How Single Side Chains Shape a Modelled Antibody Interface on a DUF2087 Protein

One phenylalanine stands out on this target, an exposed aromatic ring on a surface otherwise crowded with charged side chains. The protein is a bacterial DUF2087 domain-containing protein, and the binder is an antibody Fv, made of a heavy and a light variable domain. Every structure and every outcome described here was computed, not measured, so real experiments might disagree.

Target sequence: MSRDPIEGYFDREGRLMLWPSRKRGDLRQLVLKRLIARFEPEREYSEMEVNAILKAAHTFEDPALLRRELFDGGFLDRLPDGSRYRRIISEDDASPPA
Starting binder, heavy and light chains: VH: EVKLHQSGAELVNPGASVKISCKAPGYTLKSRIFEWVKQRPGHGLEWIGEILLKIGRANYNEKFKDKATFTADTSSNTAYMQLSSLTSDDSAVYYCAKGLFEYWGQGTTVTVSS VL: DIELTQSPSSMYASLGERVTITCKASQDIENLLNWFQQKPGKSPKTLIYHATELADGVPSRFSGSGSGQDYSLIISSLEFEDMGIYYCLQYNNSPYTFGGGTKLELK

In silico complex, binder last:
Amino acid sequence: MSRDPIEGYFDREGRLMLWPSRKRGDLRQLVLKRLIARFEPEREYSEMEVNAILKAAHTFEDPALLRRELFDGGFLDRLPDGSRYRRIISEDDASPPA
Amino acid sequence: EVKLHQSGAELVNPGASVKISCKAPGYTLKSRIFEWVKQRPGHGLEWIGEILLKIGRANYNEKFKDKATFTADTSSNTAYMQLSSLTSDDSAVYYCAKGLFEYWGQGTTVTVSS
Amino acid sequence: DIELTQSPSSMYASLGERVTITCKASQDIENLLNWFQQKPGKSPKTLIYHATELADGVPSRFSGSGSGQDYSLIISSLEFEDMGIYYCLQYNNSPYTFGGGTKLELK
């Protein structure tokens, strides 16, 4: 199929090795979309649980950045108690008609 | 460069309400959060809260939860802040921000008179 | 609430001088800190985000450093247009909080 434009950003274990340049917002969105896939729909997470998932997903010890980027990008929701997070289901995840 | 456009200055009576808008250009669609900030001389800068545009989820600084109400229109990439029961303490410049506070609006001055 | 303490609260500096402004957080804020400049009657202009990342259109004489609780904004060679008030802002923990500002004046 087409080449994966973010393939070079991940190691053999699927961990993010490098956060893309700020001029490559297109790649940042693709990275965030891949990272959010590690979160289950309909499940609430504490901040500590979010950070643990992200620590396992990348190699440069910055889970706080990735959590804030996921929140700012609309991939994670912060629930009313302010300390709980939930994955936001994208409309683009809908399957096309058969 | 990237500029958020806020609605114009407001002069209002005590006890009234005001609604401030903040519109982001379409090319900033990747950022989904609008932040709101209050600035008064002698009181510094205070974060009021934020709204997640797509789902309308608002998070408020506890100090402002009974003062400010956030709404949003995702189709126009516009956020709104309503300030209610205005007093002289609400006279300030109000800013919106986006992109992890990288981009700021021009500010909206609210003056609560007599 | 996380307190951000800026130092100094005001200062005078000469053109061409290296200027350092500090921001100390009351707890670890994990590099979720921005620096912005504000001139009288103007909106804030972000200089540095994520502690060290230079914002678009900001001259390279500006830089940020630090981690944990201790952060600095550096102007390598002061220019006339750099006069104004500088603020730090943390966005790690709600409520997000600002430093008290540093007024930078010529001389």

Residues are numbered straight along each chain, not by an antibody scheme. The phenylalanine is target Phe71. Around it lie the target's arginines Arg22, Arg67, Arg68 and Arg78, and its acidic residues Glu47, Asp62, Glu69, Asp72 and Asp77. In the starting model, the heavy chain covered Phe71 with Ile33 and Glu50, held Asp77 through a salt bridge from Arg57, and set Leu100 against Arg68, Glu69 and Asp72. The light chain faced the arginines, with Asp56 and Tyr49 at Arg22, Asn92 at Arg67, and Tyr96 at Arg68 and Arg78. In each trial below, substitutions were made on the best design so far and the result was compared with it.

The first trial combined four substitutions: heavy Glu50Gln, heavy Leu100Trp, light Leu32Tyr and light Asp56Tyr. The variant was far less likely to bind, by the model, and the starting design stayed in place. Before the change, Glu50 lay against target Phe71, Leu100 packed on Arg68, Glu69 and Asp72, light Leu32 touched Ala64 and Arg68, and Asp56 formed a salt bridge with Arg22. The variant's position on the target could not be modelled reliably, so its new contacts are unknown. Trp and Tyr are much larger than Leu and may have been hard to fit, but the four effects cannot be separated.

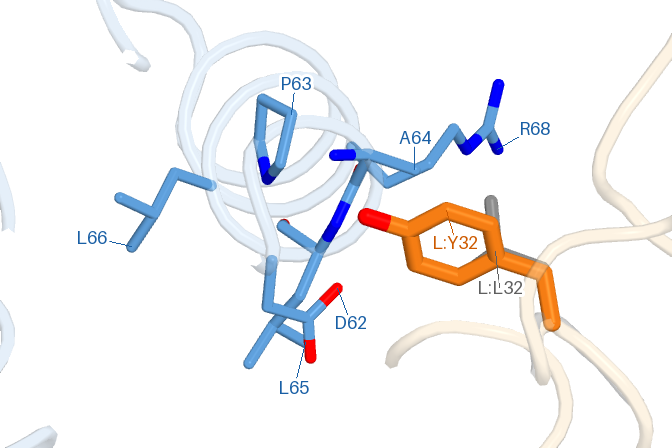
Light Leu32Tyr, laid onto the earlier design's pose, with the old side chain in gray, the new one in orange and target residues including Ala64, Leu65 and Arg68 in blue. The close-ups each come from a single predicted structure, whose polar contacts are dashed; the text follows the consensus of the predictions, so the two can differ.

The second trial changed only the light chain: Leu32Ile, Tyr49Trp, Leu54Arg and Tyr96Lys. Predicted affinity decreased sharply, and nothing was carried forward. Tyr49 had hydrogen-bonded to and packed on target Arg22, Leu54 had sat loosely near the same arginine, and Tyr96 had hydrogen-bonded to Arg68 and Arg78. Again the model gave no dependable placement. A likely contributor is charge, since Arg54 and Lys96 each brought a positive group towards target arginines.

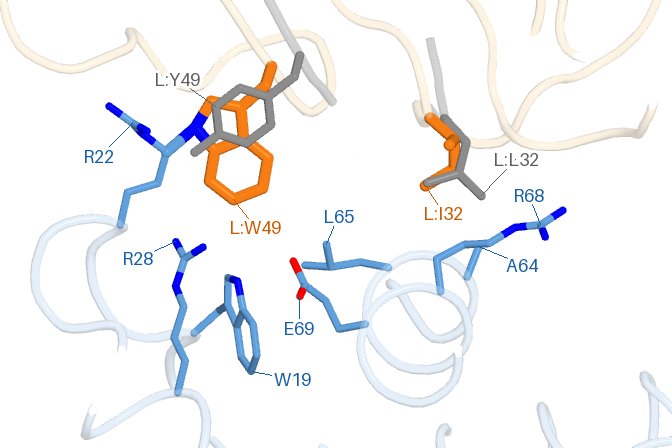
Light Leu32Ile and Tyr49Trp, drawn with target residues including Arg22, Ala64 and Arg68.

The third trial paired heavy Lys30Tyr with heavy Ile33Val, both in the first heavy-chain loop. The pair was predicted to improve binding and became the best design so far. Lys30 had packed on target Gly25 and Gln29; Tyr30 covered both and reached Asp26 as well. Val33, slightly smaller than Ile, still packed on Phe71 and Asp72. The broader contact of the aromatic ring may have helped, though the trial does not separate it from the change at 33.

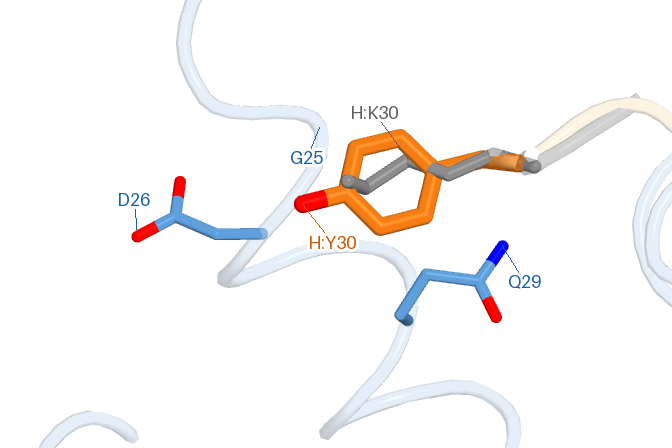
Heavy Lys30Tyr beside target Gly25, Asp26 and Gln29.

The fourth trial combined heavy Arg57Glu with light His50Arg. Binding was predicted to be impaired, so the best design so far was kept. Arg57 had formed a salt bridge with target Asp77 and packed on Pro80, despite lying near the like-charged Arg86. Glu57 still touched Asp77, but now as one negative charge beside another. Light His50 had hydrogen-bonded to Asp62 and packed on Leu65; Arg50 kept only the packing. A new salt bridge between heavy Glu35 and target Arg68 did not rescue the prediction. The reversed charge at 57 is a plausible cause, but the light-chain change may have contributed.

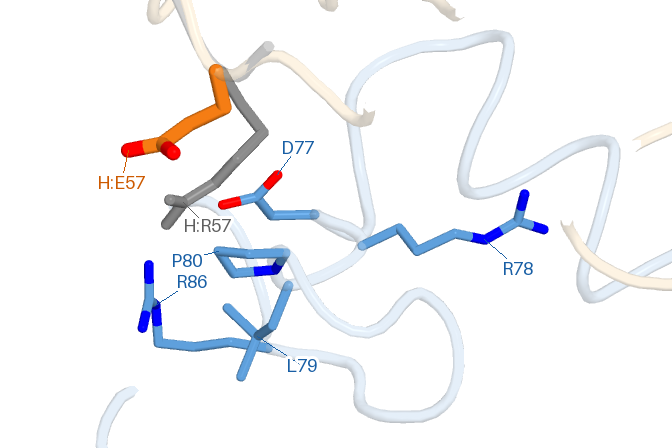
Heavy Arg57Glu near target Asp77, Pro80 and Arg86.

The fifth trial made one substitution, heavy Leu52Ile, in the second heavy-chain loop. The variant was less likely to bind, by the model, and was set aside. Leu52 had only loose contact with target Phe71, Gly74, Asp77 and Ile88, whereas Ile52 packed on Phe71 and Asp77. Light Glu30 also gained a salt bridge with Arg67, while heavy Ile55 lost its packing on Asp77. On balance these contacts do not explain the decline.

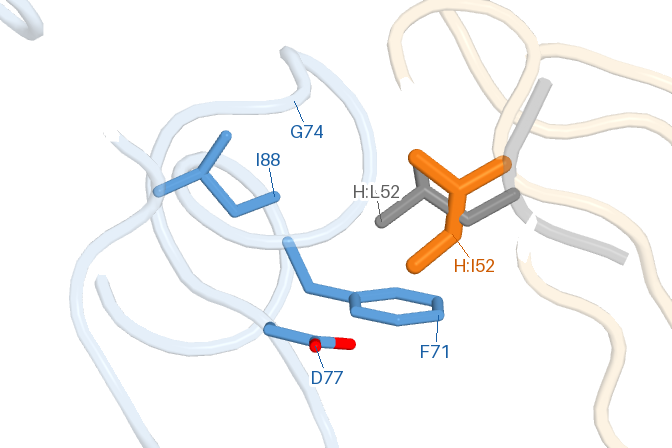
Heavy Leu52Ile among target Phe71, Gly74, Asp77 and Ile88.

The sixth trial trimmed two side chains: heavy Val33Ala and light Asn92Ala. Predicted affinity decreased, and the best design so far remained. Val33 had packed on target Phe71 and Asp72; Ala33 lost that packing, although its backbone hydrogen-bonded to Asp72. Light Asn92 had hydrogen-bonded to Arg67, and Ala92 had only slight contact with Arg78. New salt bridges formed elsewhere, from heavy Glu35 to Arg68 and from light Glu30 to Arg67. The simplest inference is that alanine was too small at 33 and not polar at 92, with the two shares unknown.

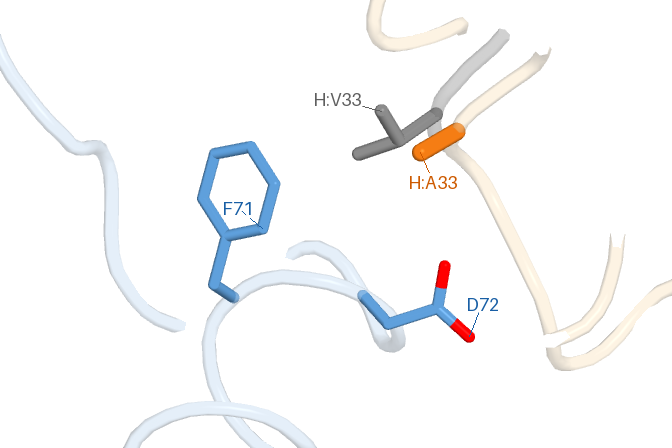
Heavy Val33Ala against target Phe71 and Asp72.

The seventh trial was heavy Asn59Ile alone. Predicted affinity was essentially unchanged, and the substitution was not carried forward. Asn59 had lain loosely near target Phe71, Arg78, Leu79 and Pro80, while Ile59 packed on Arg78. Elsewhere, heavy Glu50 gained a salt bridge with Arg68, and light Leu32 packed on Leu65. These look like gains, and the contacts do not show why they brought no predicted benefit.

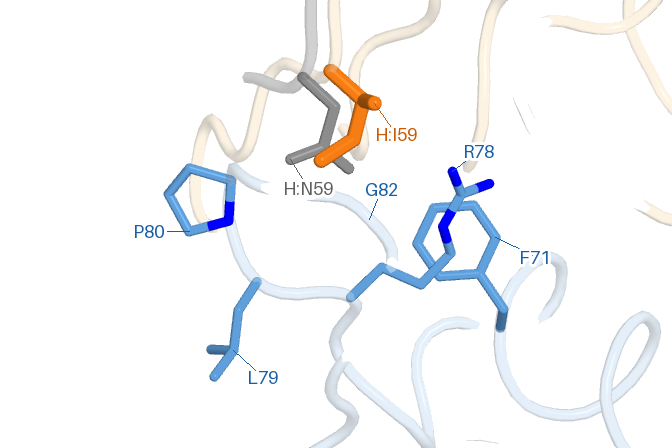
Heavy Asn59Ile near target Phe71, Arg78, Leu79 and Pro80.

The eighth trial was heavy Glu50Ile, again a single substitution. It was predicted to impair binding, and Glu50 was retained. Both side chains packed on target Phe71, so that contact does not distinguish them. What Ile lacks is negative charge, which probably suits a position close to Arg68; the preceding variant had shown Glu50 forming a salt bridge with that arginine.

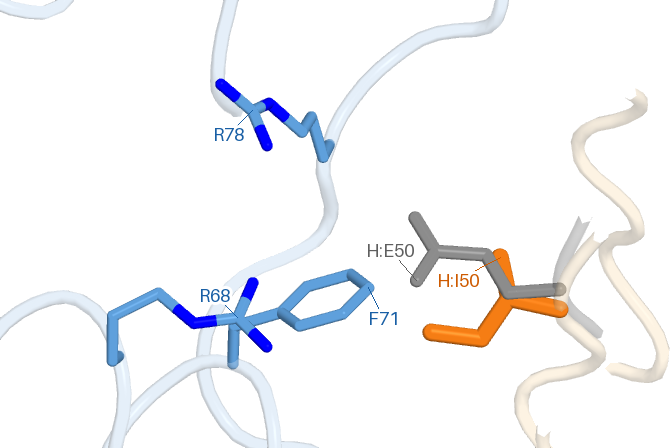
Heavy Glu50Ile beside target Arg68, Phe71 and Arg78.

The ninth trial was light Ser94Gly, in the third light-chain loop. By the model, this variant was more likely to bind, and it became the best design so far. Both Ser94 and Gly94 made only slight contact with target Arg78. Light Glu30 gained a salt bridge with Arg67, but the same bridge had appeared in variants with poorer predictions, so it is not a sufficient explanation. The contacts leave this gain largely unexplained.

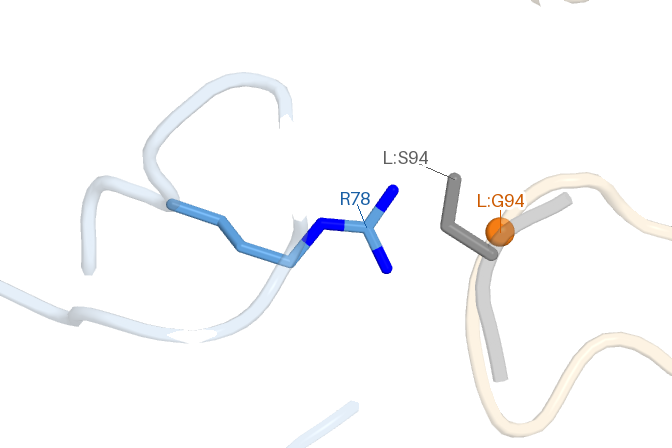
Light Ser94Gly near target Arg78.

The tenth trial brought together heavy Tyr30Gly, heavy Arg57Tyr, heavy Leu100Glu and light Glu30Trp. Predicted affinity fell by a large margin, and all four were dropped. Gly30 lost the packing on target Gly25, Asp26 and Gln29. Tyr57 still touched Asp77 but gave up the salt bridge. Glu100 gained a salt bridge with Arg68, yet placed its negative charge close to Glu69 and Asp72. Light Trp30 packed on Pro63 and Ala64 but lost the salt bridge that Glu30 had made with Arg67. Lost packing and mismatched charge probably both mattered, in proportions the trial cannot reveal.

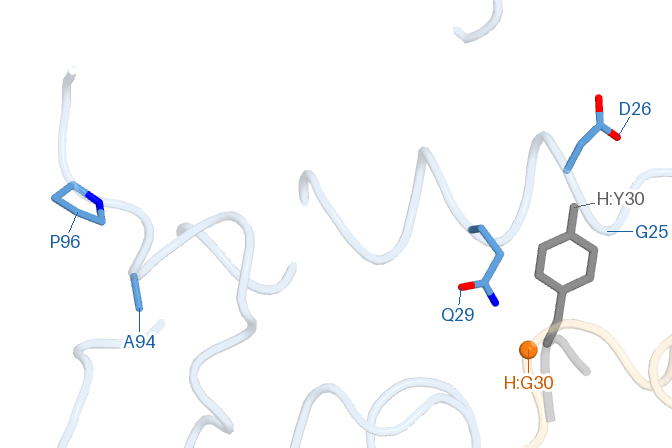
Heavy Tyr30Gly near target Gly25, Asp26 and Gln29.

The eleventh trial was heavy Arg32Pro. Binding was predicted to be impaired, and Arg32 stayed. Both residues packed on target Gly73 and Gly74, but the hydrogen bond between the backbones of Arg32 and Asp72 disappeared with proline. Neighbouring heavy Ser31 picked up a hydrogen bond from its side chain to the backbone of Asp72, which apparently did not compensate. Because proline's ring limits backbone hydrogen bonding, the lost bond is the likeliest reason.

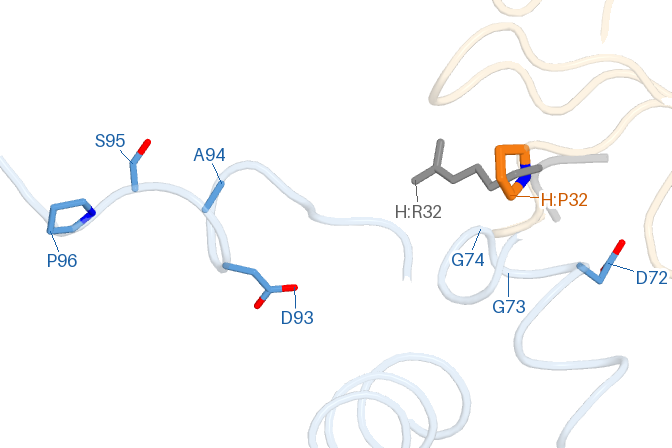
Heavy Arg32Pro beside target Asp72, Gly73 and Gly74.

The twelfth trial joined heavy Leu29Glu, heavy Leu52Arg, heavy Asn59Trp and light Tyr96His. The combination was less likely to bind, by the model, and the best design so far was unchanged. Position 29 had no steady target contact before or after. Arg52 gained a salt bridge with target Asp77 and side-chain hydrogen bonds to the backbone of Phe71 and Leu76. Trp59 exchanged packing on Pro80 for packing on Phe71 and Arg78. Against these gains, light His96 lost the hydrogen bonds that Tyr96 had made to Arg68 and Arg78. That loss may have outweighed the rest, but no variant isolated it.

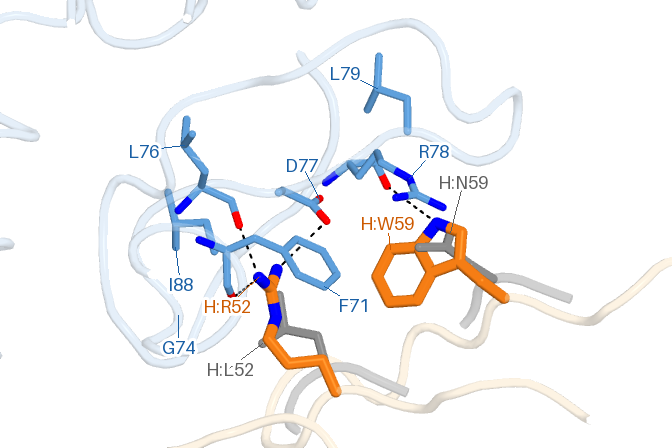
Heavy Leu52Arg and Asn59Trp among target Phe71, Gly74, Asp77 and Arg78.

The thirteenth trial placed four substitutions in the light chain: Leu32Val, Tyr49Glu, Asp56Tyr and Asn93Lys. Together they were predicted to improve binding, and all four were carried forward. Val32 kept its packing on target Arg68 but not on Ala64. Glu49 replaced Tyr49's hydrogen bond to Arg22 with a salt bridge, while Tyr56 gave up Asp56's salt bridge with that arginine and packed on Lys23 instead. Lys93 turned Asn93's hydrogen bond to Glu47 into a salt bridge and also packed on Gly82. The well-matched charges at 49 and 93 are a reasonable explanation, though credit belongs to the group.

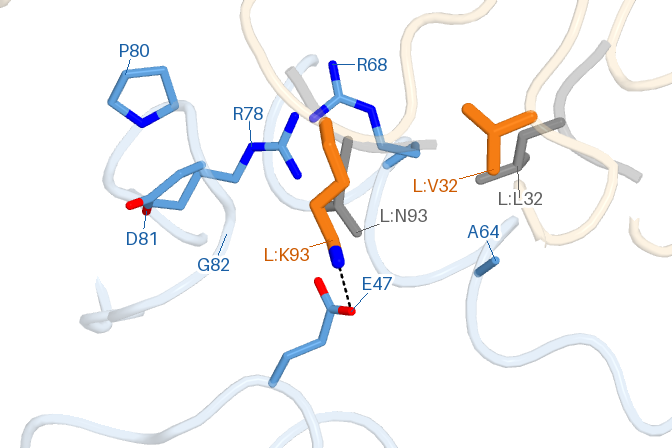
Light Asn93Lys and Leu32Val near target Glu47, Arg68 and Gly82.

The fourteenth trial was heavy Gly99Ser, in the third heavy-chain loop. The model predicted no real change in affinity, and Gly99 was kept. Either residue made only slight contact with target Asp72, which fits the neutral result.

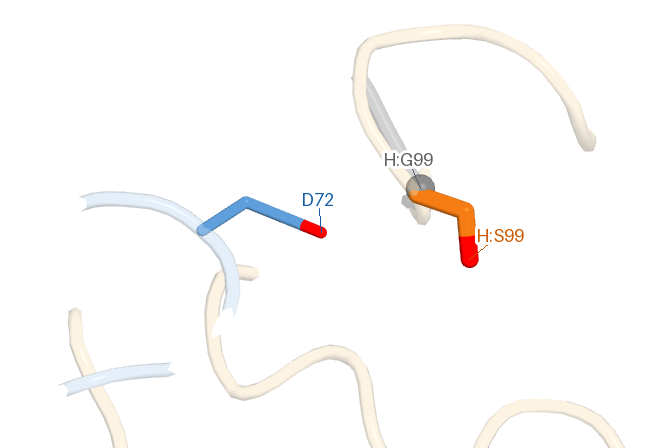
Heavy Gly99Ser near target Asp72.

The fifteenth trial paired heavy Lys54Arg with light Asn92Ala. Predicted affinity decreased, and neither was retained. Lys54 had packed on target Ser90, whereas the side chain of Arg54 hydrogen-bonded to the backbone of Ile89. Light Asn92 had hydrogen-bonded to Arg67 through its side chain and to Arg78 through its backbone; Ala92 kept neither bond. Losing the polar side chain at 92 is a plausible cause, as in the earlier pairing with Val33Ala, but here too another substitution was present.

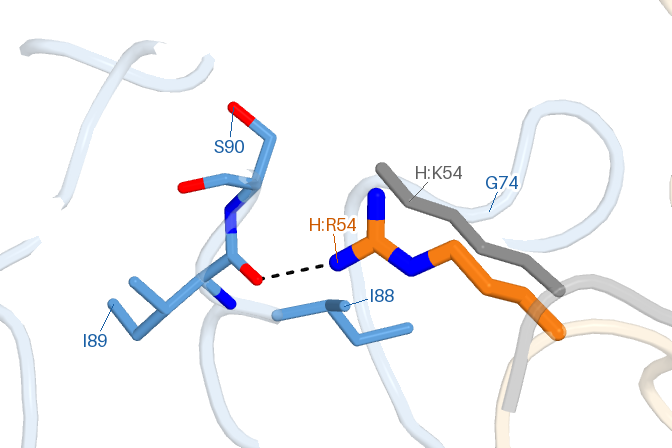
Heavy Lys54Arg near target Ile88, Ile89 and Ser90.

The sixteenth trial was light Gly94Leu. Predicted affinity held about level, so the best design so far stood. Gly94 had shared a backbone-to-backbone hydrogen bond with target Pro80; Leu94 lost it but packed on Arg78 and Gly82. One kind of contact may simply have offset the other.

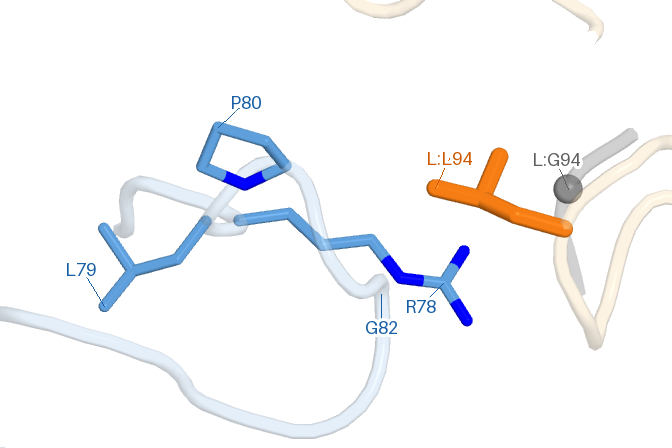
Light Gly94Leu beside target Arg78, Pro80 and Gly82.

The overall best was therefore the design from the thirteenth trial. It carries heavy Lys30Tyr and Ile33Val, and light Leu32Val, Tyr49Glu, Asp56Tyr, Asn93Lys and Ser94Gly. Its predicted affinity is far higher than that of the starting design.

Final binder, heavy and light chains: VH: EVKLHQSGAELVNPGASVKISCKAPGYTLYSRVFEWVKQRPGHGLEWIGEILLKIGRANYNEKFKDKATFTADTSSNTAYMQLSSLTSDDSAVYYCAKGLFEYWGQGTTVTVSS VL: DIELTQSPSSMYASLGERVTITCKASQDIENVLNWFQQKPGKSPKTLIEHATELAYGVPSRFSGSGSGQDYSLIISSLEFEDMGIYYCLQYNKGPYTFGGGTKLELK

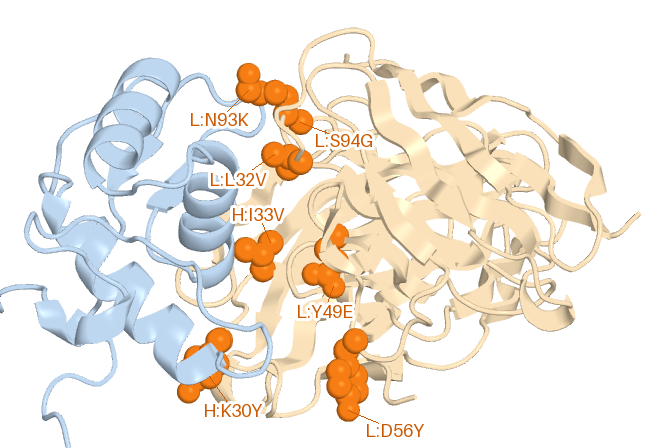
The whole final complex, with the target in pale blue, the binder in pale orange and the side chains that differ from the start as orange spheres.

What does this target want from a binder? On the heavy chain, the predictions favor an aromatic residue at 30, over Gly25, Asp26 and Gln29, and a compact but not minimal hydrophobic residue such as Val at 33, against Phe71. Both lessons come from grouped substitutions. Position 50 should stay acidic near Arg68, since Ile alone lowered the prediction and Gln appeared in a poor group. Position 32 should not be proline, and Leu is preferred to Ile at 52; each was tested alone. Arg at 57 suits Asp77, and Leu at 100 suits its mixed surroundings, though their replacements were tested only in groups.

On the light chain, the predictions favor Glu at 49 facing Arg22 and Lys at 93 facing Glu47, again with shared credit. Asn at 92 and Tyr at 96 appear worth keeping for their hydrogen bonds to the arginines. Val at 32 and Tyr at 56 belonged to the favorable group, but Tyr56 also appeared in a very poor one, so its value may depend on its partners. Gly at 94 was predicted to be better than Ser and about equal to Leu, while heavy 59 and 99 each tolerated the one substitution tested alone.

Above all, avoid bringing positive charge towards the target's arginines or negative charge towards Asp77, and do not judge a variant by its number of new contacts. Several variants gained salt bridges or packing and were still predicted to bind less well.